Substitutions in a nanobody against a Salvia splendens Myb/SANT-like protein

The surface covered by this nanobody was a strongly acidic patch on a Myb/SANT-like domain-containing protein from Salvia splendens. It consisted of two helical stretches and the loop between them, where glutamates were interspersed with a histidine, a proline and several aromatic side chains. All structures and outcomes described here were predicted by computation, and none was measured in an experiment.

Target sequence: MNPNFKAQHEYFYHDGWTPEMDSIILSSLLREKKAHNFEGIVIPVEFLYEAEATLEEDIGVRVNRDDIYNRLLFLERRYRSFKGIVEHAGTRWDKPSNKVFASEKTWAALLKASEFLGAYIVDGEPEYKQMQMMFGGEGLQLENNEDVITIFDTTLEAEFDDTMCSGKAHVTG

Starting nanobody: QVQLVESGGGLVQAGGSLRLSCAASGSISSIYIMGWYRQAPGKQRELVAAIRSNGRIKYADSVKGRFTLSRDNAKNTVYLQMNSLKPEDTAVYYCNVLSGNRYWGQGTQVTVSS

The two are predicted to dock like this:
């Protein structure tokens, strides 16, 4: 009964970061994109400053633009990781429960390639809907980042995405 | 379309002051962000100060307390008062509007001599 697995919050929330902060950052950026009918692909720094202000105004948290930028790198890693899991052969994402079902063999293979994927064994990505709107397709990119894929800088994540997008035994939607 | 015309740049001694102005014309949404970026040789363009349509202003940490952004809504013009200028403030300063798209002025040179 006492599993050696880390709980999802142990993967996601350290150095004072909370689920509420992540939700506010993502919703603030999406609200700014919509409000300005923004058509660019690089996140304007003005949107990061608005997220900074919103965190302070709404929950009294002071983080600067650079901290928000670094958090967004991590949120994008979470997005790409979860997307890779749900697109992997042998997984089934149950959207109502936000859980991914797979055999122990499939999970063992995923975890062997990346320990971080352990964050999703019990529960899916809590911010996935907002993350899809923010990072999906081409999505918005962080300033001075030419290649969103390089943010995930692991062979599995790149190889994982290629495998799932190859069309071999790919589940259609 | 939005057109931006900057003025007010020049050469100034360290410790001196300059005032930049930027007049916007064309169609600007009621929701916008307007302000100033700068780019020094060999550096990336960086935000200096921005004002939102709701009046909120944000300054870069490097200029906070020395620069003041203000707006004249009747003229669709923003002003950047730059005090206590330092050689590191030397750059081309670009007016910028974010309203659907991002629009740039042609830039005005500010040179601060030591």
């Amino acid at each position: 009964m006492n599993p050696n697995f880390k709980a999802q919050h142990e993967y996601f929330y350290h150095d004072g970061w909370t689920p509420e902060m992540d939700s506010i950052i993502l919703s603030s950026l999406l609200r700014e994109k919509k409000a300005h009918n923004f058509e660019g692909i690089v996140i304007p720094v003005e949107f990061l400053y608005e997220a900074e202000a919103t965190l302070e105004e709404d929950i009294g948290v002071r983080v600067n633009r650079d901290d928000i930028y670094n958090r967004l790198l991590f949120l994008e890693r979470r997005y790409r990781s979860f997307k890779g899991i749900v697109e992997h052969a042998g997984t089934r994402w149950d959207k109502p429960s936000n859980k991914v079902f797979a055999s122990e063999k499939t999970w063992a293979a995923l975890l062997k390639a990346s320990e971080f994927l352990g964050a999703y064994i019990v529960d899916g990505e809590p911010e996935y809907k907002q993350m899809q709107m923010m990072f999906g397709g081409e999505g918005l990119q962080l300033e001075n980042n030419e290649d969103v894929i390089t943010i995930f800088d692991t062979t599995l994540e790149a190889e994982f995405d290629d495998t799932m997008c190859s069309g071999k035994a790919h589940v259609t939607g | 379309q939005v057109q931006l015309v900057e003025s007010g740049g020049g050469l100034v001694q360290a410790g001196g002051s300059l005032r930049l102005s930027c007049a916007a014309s064309g169609s600007i949404s009621s929701i916008y962000i307007m302000g100033w970026y700068r780019q020094a040789p060999g550096k990336q363009r960086e935000l200096v100060a921005a004002i939102r349509s709701n009046g909120r202003i944000k300054y870069a940490d490097s200029v906070k307390g020395r620069f003041t952004l203000s707006r004249d809504n009747a003229k669709n013009t923003v002003y950047l008062q730059m005090n206590s200028l330092k050689p590191e403030d030397t750059a081309v300063y670009y007016c910028n509007v974010l309203s659907g798209n991002r629009y740039w002025g042609q830039g005005t040179q500010v040179t601060v001599s030591s």

Residues are numbered sequentially along each chain, with no antibody numbering scheme. Each trial was made on the current lead, meaning the best design up to that point, and compared with it.

Trial 1 made the substitution R102Y in CDR3, where the binder's Arg102 formed a salt bridge with target Glu46. The change was predicted to impair binding severely. The variant could not be placed reliably on the target, so its contacts were unknown, but losing a positive charge beside a glutamate was a plausible cause.

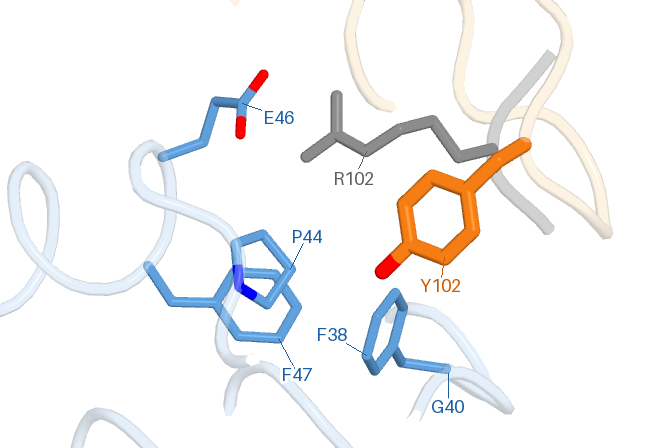
R102Y overlaid on the earlier pose near target Pro44, Glu46 and Phe47, with the old side chain gray, the new one orange and target residues blue. The close-ups each come from a single predicted structure, whose polar contacts are dashed; the text counts only contacts that most of the models share.

Trial 2 changed the neighboring position with N101R. The binder's Asn101 only grazed Glu39 in the target's loop. This substitution was expected to help, and the variant became the current lead. Arg101 formed a salt bridge with Glu39, suggesting that a longer, positive side chain could engage a carboxylate that asparagine had hardly reached.

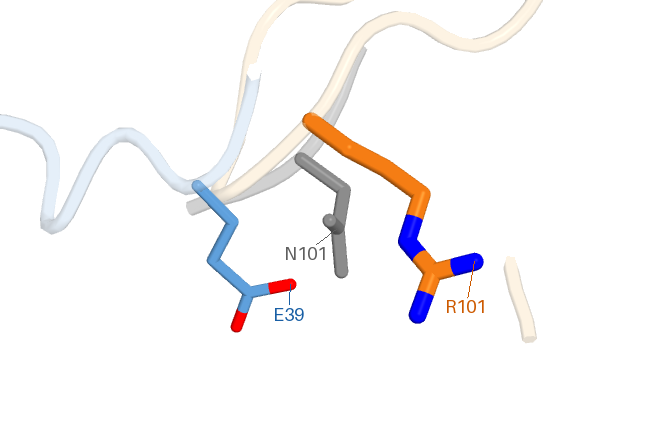
N101R beside target Glu39.

In trial 3, I33L altered a CDR1 isoleucine that rested against target His36, Glu46 and Phe47. The variant was expected to be a much weaker binder, and no dependable model of its complex emerged. Leucine matches isoleucine in size but branches farther from the backbone, so shape probably mattered here beyond simple hydrophobicity.

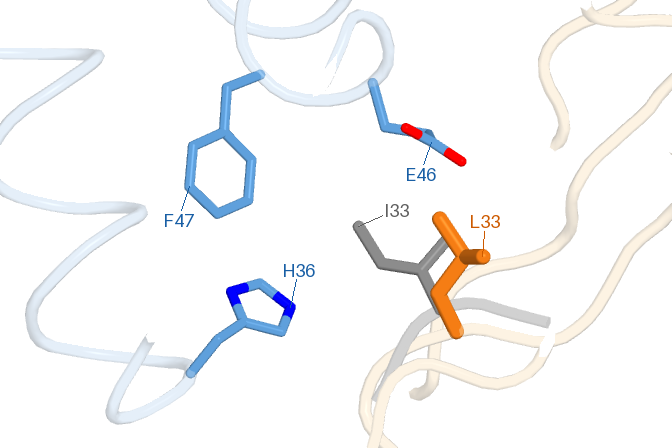
I33L overlaid on the earlier pose, with target His36, Glu46 and Phe47.

Trial 4 combined L98F/R102Y in CDR3. The binder's Leu98 nestled among target His36, Phe38, Pro44 and Phe47, while Arg102 paired with target Glu46 and, in this lead, Glu143. Together the substitutions were predicted to destabilize the complex greatly, and the binding arrangement was uncertain. R102Y had already fared badly alone, so this trial said little about the phenylalanine.

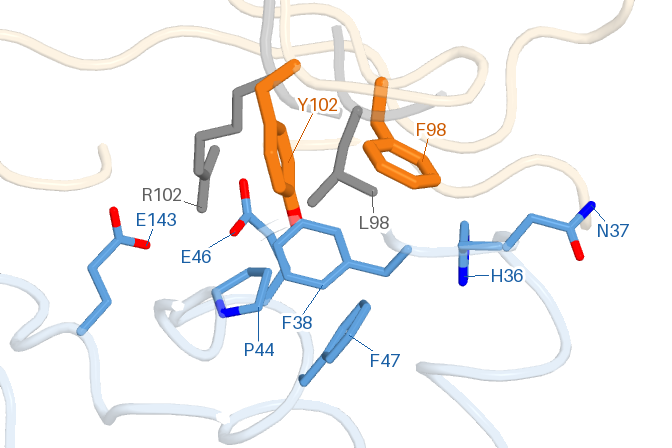
L98F/R102Y overlaid on the earlier pose, with target His36, Phe38, Pro44, Glu46, Phe47 and Glu143.

Trial 5 introduced I31L/G100L. Ile31 in CDR1 lay against target His36, and Gly100 in CDR3 made backbone-to-backbone hydrogen bonds with target His36 and Glu39. The pair was expected to hurt badly, and it yielded no trustworthy structure. A side chain in place of glycine may have disturbed the close approach of the two backbones, although neither substitution was tested alone.

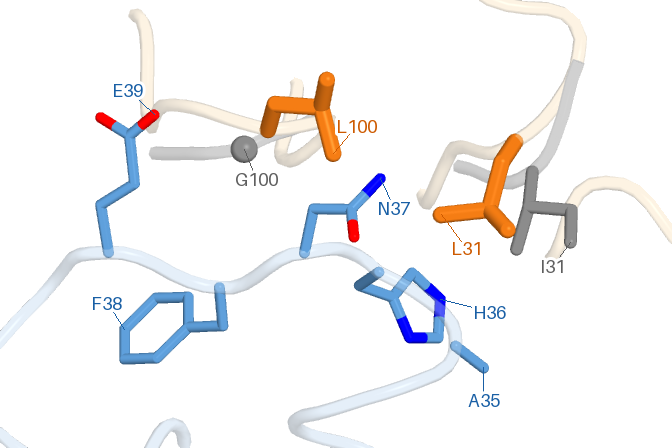
I31L/G100L overlaid on the earlier pose, along target Ala35 through Glu39.

Trial 6 applied S99G/R102Y to CDR3, where Ser99 brushed target His36 and Arg102 bridged to target Glu46 and Glu143. Binding was predicted to be heavily impaired, with no clear placement for the nanobody. Whatever flexibility glycine added to the loop, it apparently did not compensate for losing the arginine.

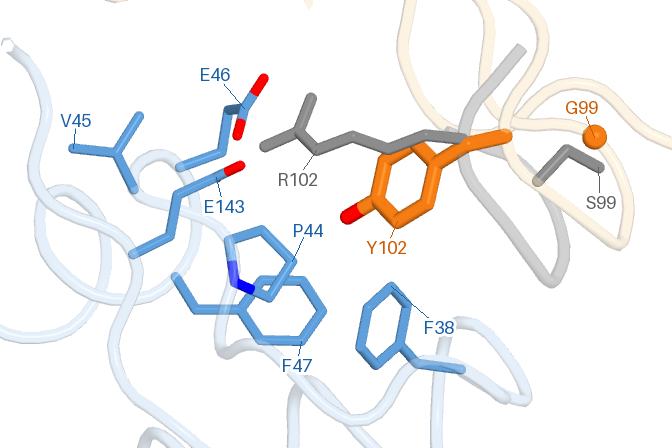
S99G/R102Y overlaid on the earlier pose, near target Phe38, Pro44, Glu46 and Glu143.

Trial 7 tested L98V, shortening the binder's leucine that sat among target His36, Phe38, Pro44 and Phe47. A far weaker binder was expected. Its contacts could not be assigned reliably, but valine may have been too short to fill this largely nonpolar site.

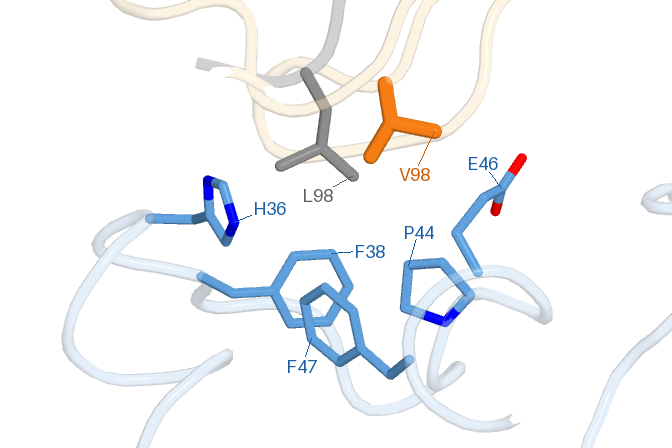
L98V with target His36, Phe38, Pro44 and Phe47.

Trial 8 used L98F alone, enlarging the side chain that faced the same target cluster. This was predicted to destabilize the complex severely, again without a dependable structure. With both a smaller and a larger hydrophobic residue disfavored, the site seemed to suit the particular size and shape of leucine.

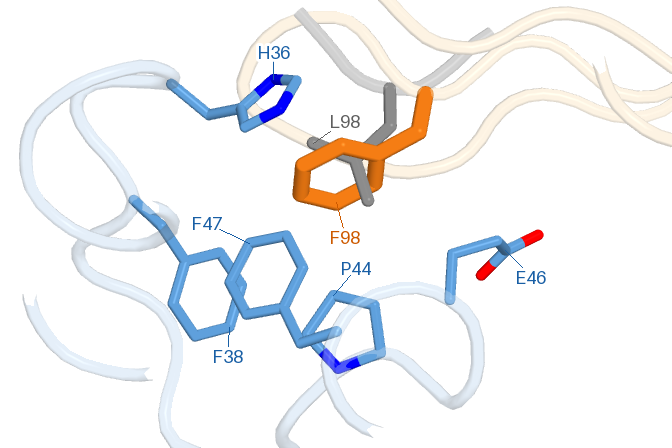
L98F with target His36, Phe38, Pro44 and Phe47.

Trial 9 made R52T/R101N. Arg52 in CDR2 formed salt bridges with target Glu32 and Glu50, leaned on the latter, and hydrogen-bonded to the backbone of Glu46. The binder's Arg101 paired with target Glu39. The combination was expected to hurt, so the current lead still carried only N101R.

Thr52 hydrogen-bonded to Glu50, and the binder's Ser53 and Asn54 gained hydrogen bonds to Glu32 and Glu50, respectively. However, Asn101 had no steady partner, and the binder's Ile31, Tyr37 and Leu47 lost their snug contacts with target His36, Glu46 and Val45. Undoing N101R probably contributed, which left the effect of threonine unresolved.

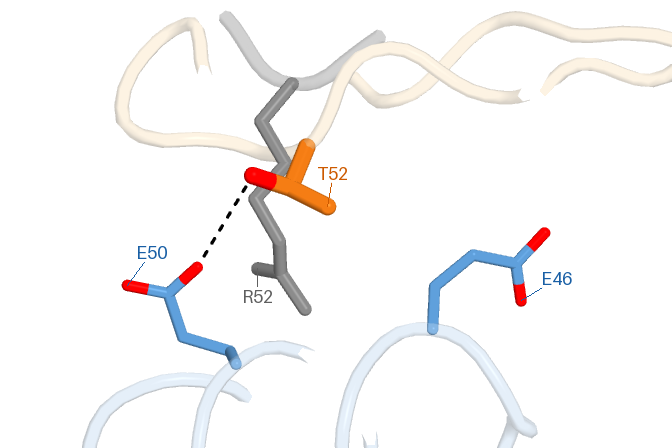
R52T near target Glu46 and Glu50, with the old binder overlaid on the new pose.

Trial 10 paired I31R/R52N, replacing the binder's isoleucine beside target His36 and the arginine that bridged target Glu32 and Glu50. The variant was predicted to improve binding and became the current lead.

The nanobody shifted, with Arg31 lying against target Ala35 and Asn52 hydrogen-bonding to target Glu32, His36 and Glu50. The binder's Ser53 now touched and hydrogen-bonded to His36, and its Asn54 hydrogen-bonded to Glu50. A compact amide can both donate and accept hydrogen bonds, and it may have let CDR2 form a network that outweighed the lost salt bridges. Neither substitution could be credited alone.

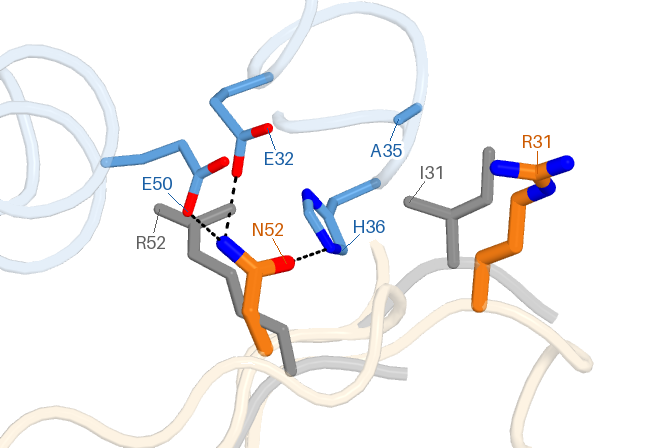
I31R/R52N near target Glu32, Ala35, His36 and Glu50, with the old binder overlaid on the new pose.

In trial 11, K58R replaced a CDR2 lysine that lay against target Tyr49 and formed a salt bridge with target Glu52. It was predicted to stabilize the complex and was carried forward. The binder moved, but Arg58 kept the same partners, so the contacts alone did not explain the gain. Its flat guanidinium group may have suited the aromatic ring and the carboxylate better.

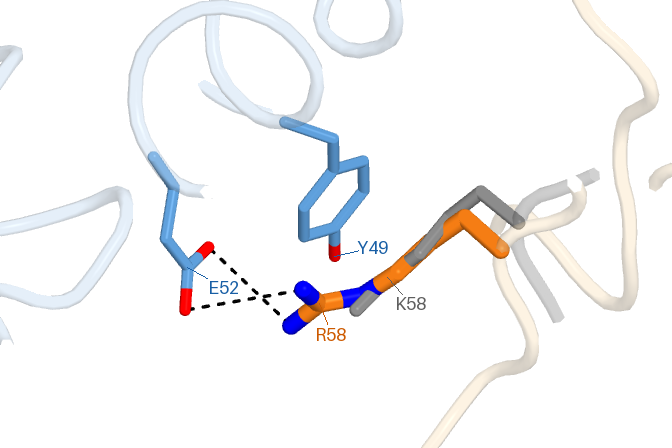
K58R with target Tyr49 and Glu52.

Trial 12 introduced A50N in CDR2, where the binder's Ala50 made only glancing contact with target Glu46. The substitution was expected to hurt greatly. Asn50 did gain a hydrogen bond to Glu46, and the nanobody shifted. The contacts gave no clear explanation, though the larger side chain may have crowded a glutamate already engaged by the binder's Ile33, Tyr37 and Arg102.

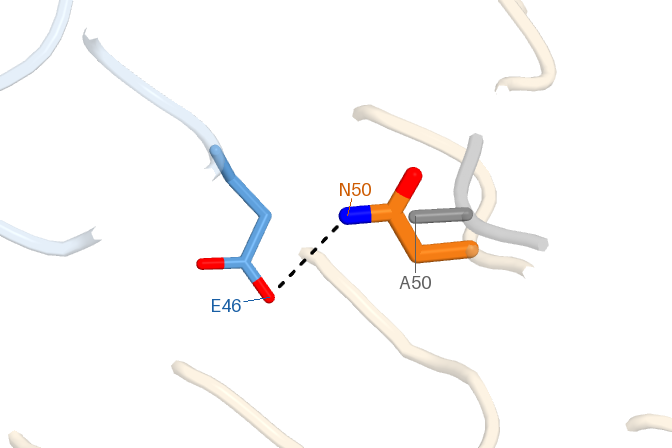
A50N beside target Glu46.

Trial 13 tested R31M/R102Y. In the current lead, Arg31 touched target Ala35 and Arg102 paired with target Glu46. This variant was expected to be a weaker binder. In a shifted arrangement, Met31 kept the Ala35 contact, while Tyr102 lay against target Pro44 and Glu46 and hydrogen-bonded to the latter. These neutral contacts probably fell short of the salt bridge, consistent with trial 1, although methionine could also have played a part.

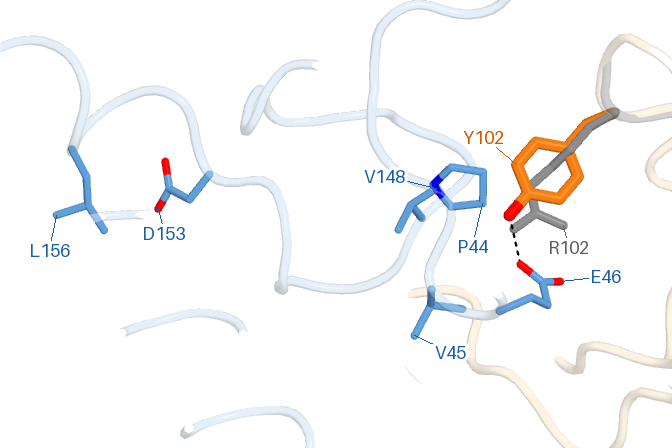
R102Y with target Pro44, Val45 and Glu46.

Trial 14 placed G100F/R101P in CDR3. Gly100 still hydrogen-bonded to the backbone of target His36 and Glu39, whereas Arg101 by now had no lasting target contact. The pair was predicted to impair binding sharply. Phe100 met target Phe38, but the backbone bonds disappeared and the binder moved. Its Ile33 lost target Phe47, and its Asn52 lost hydrogen bonds to target Glu32 and His36. The bulky ring, the rigid proline or both may have reshaped CDR3 enough to disturb the other loops.

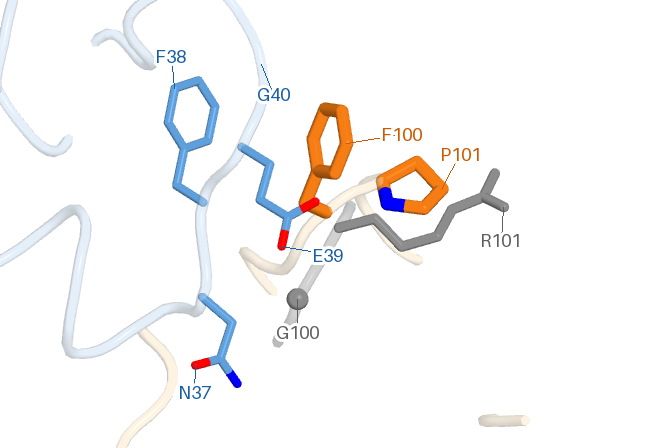
G100F/R101P along target Asn37 through Gly40, with the old binder overlaid on the new pose.

Trial 15 combined Y32I/G100T. Tyr32 in CDR1 skimmed target His36, and the binder's Gly100 held the target backbone at His36 and Glu39. The complex was predicted to be destabilized. After a shift, Ile32 still only skimmed His36, while Thr100 touched target Asn37 and Glu39 and kept only the backbone bond to Glu39. The missing bond to His36 was a likely cost, though the substitutions were not separated.

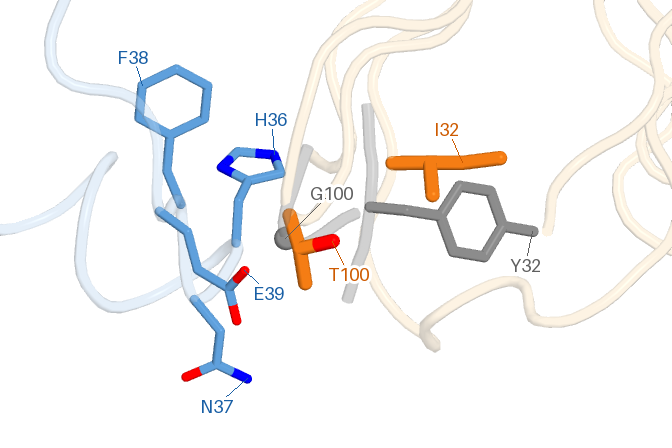
Y32I/G100T with target His36, Asn37, Phe38 and Glu39.

Trial 16 made R102E, reversing the charge of the binder residue paired with target Glu46. It was expected to hurt severely, and no reliable complex was obtained. Repulsion between carboxylates was the likely reason, in keeping with the preference for positive charge suggested by the tyrosine variants.

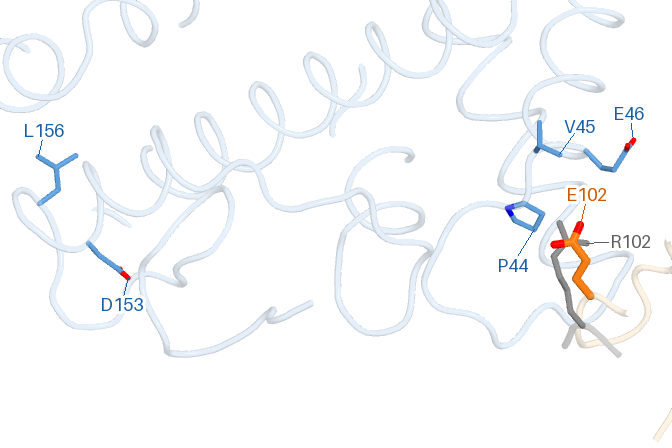
R102E with target Pro44, Val45 and Glu46.

The best design was the lead from trial 11, carrying I31R/R52N/K58R/N101R. It was expected to be a much stronger binder than the starting nanobody, and its interface was modelled with confidence.

Final nanobody: QVQLVESGGGLVQAGGSLRLSCAASGSISSRYIMGWYRQAPGKQRELVAAINSNGRIRYADSVKGRFTLSRDNAKNTVYLQMNSLKPEDTAVYYCNVLSGRRYWGQGTQVTVSS

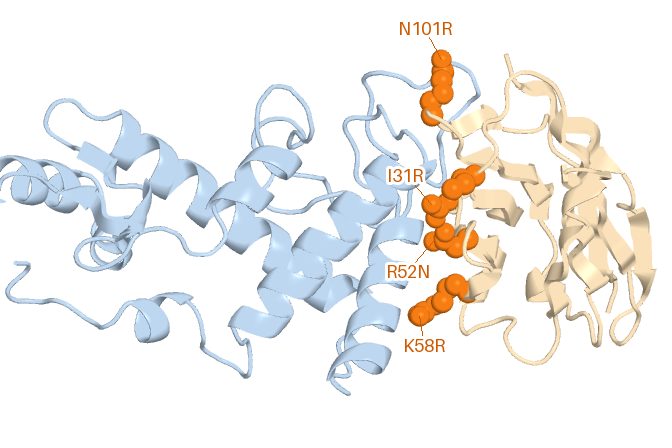
The whole final complex, with the target pale blue, the binder pale orange and the side chains that differ from the start as orange spheres.

Against this target, the predictions favored closely fitted aliphatic side chains accompanied by well-placed positive charges. The binder's Ile33 and Leu98 supplied the nonpolar fit around target Phe47, with framework Leu47 against target Tyr49. Its Arg102 paired with target Glu46, Arg58 with Glu52, and the untested Arg56 with Glu50 and Glu57. Arginine was also favored at binder position 101, although its salt bridge did not persist. Charge was not needed everywhere: the binder's neutral Asn52, introduced together with Arg31, joined Ser53 and Asn54 in hydrogen bonding to target Glu32, His36 and Glu50. Gly100 provided the backbone pairing with target His36 and Glu39.

The predictions disfavored changing the branching at binder position 33, shrinking or enlarging Leu98, replacing Ala50 with asparagine, and removing or reversing the charge at 102. Every variant with a side chain at 100 also fared worse, though each carried another substitution. A new contact was not enough by itself, and the favored designs kept the nonpolar fit, the backbone pairing and the salt bridge to target Glu46 intact.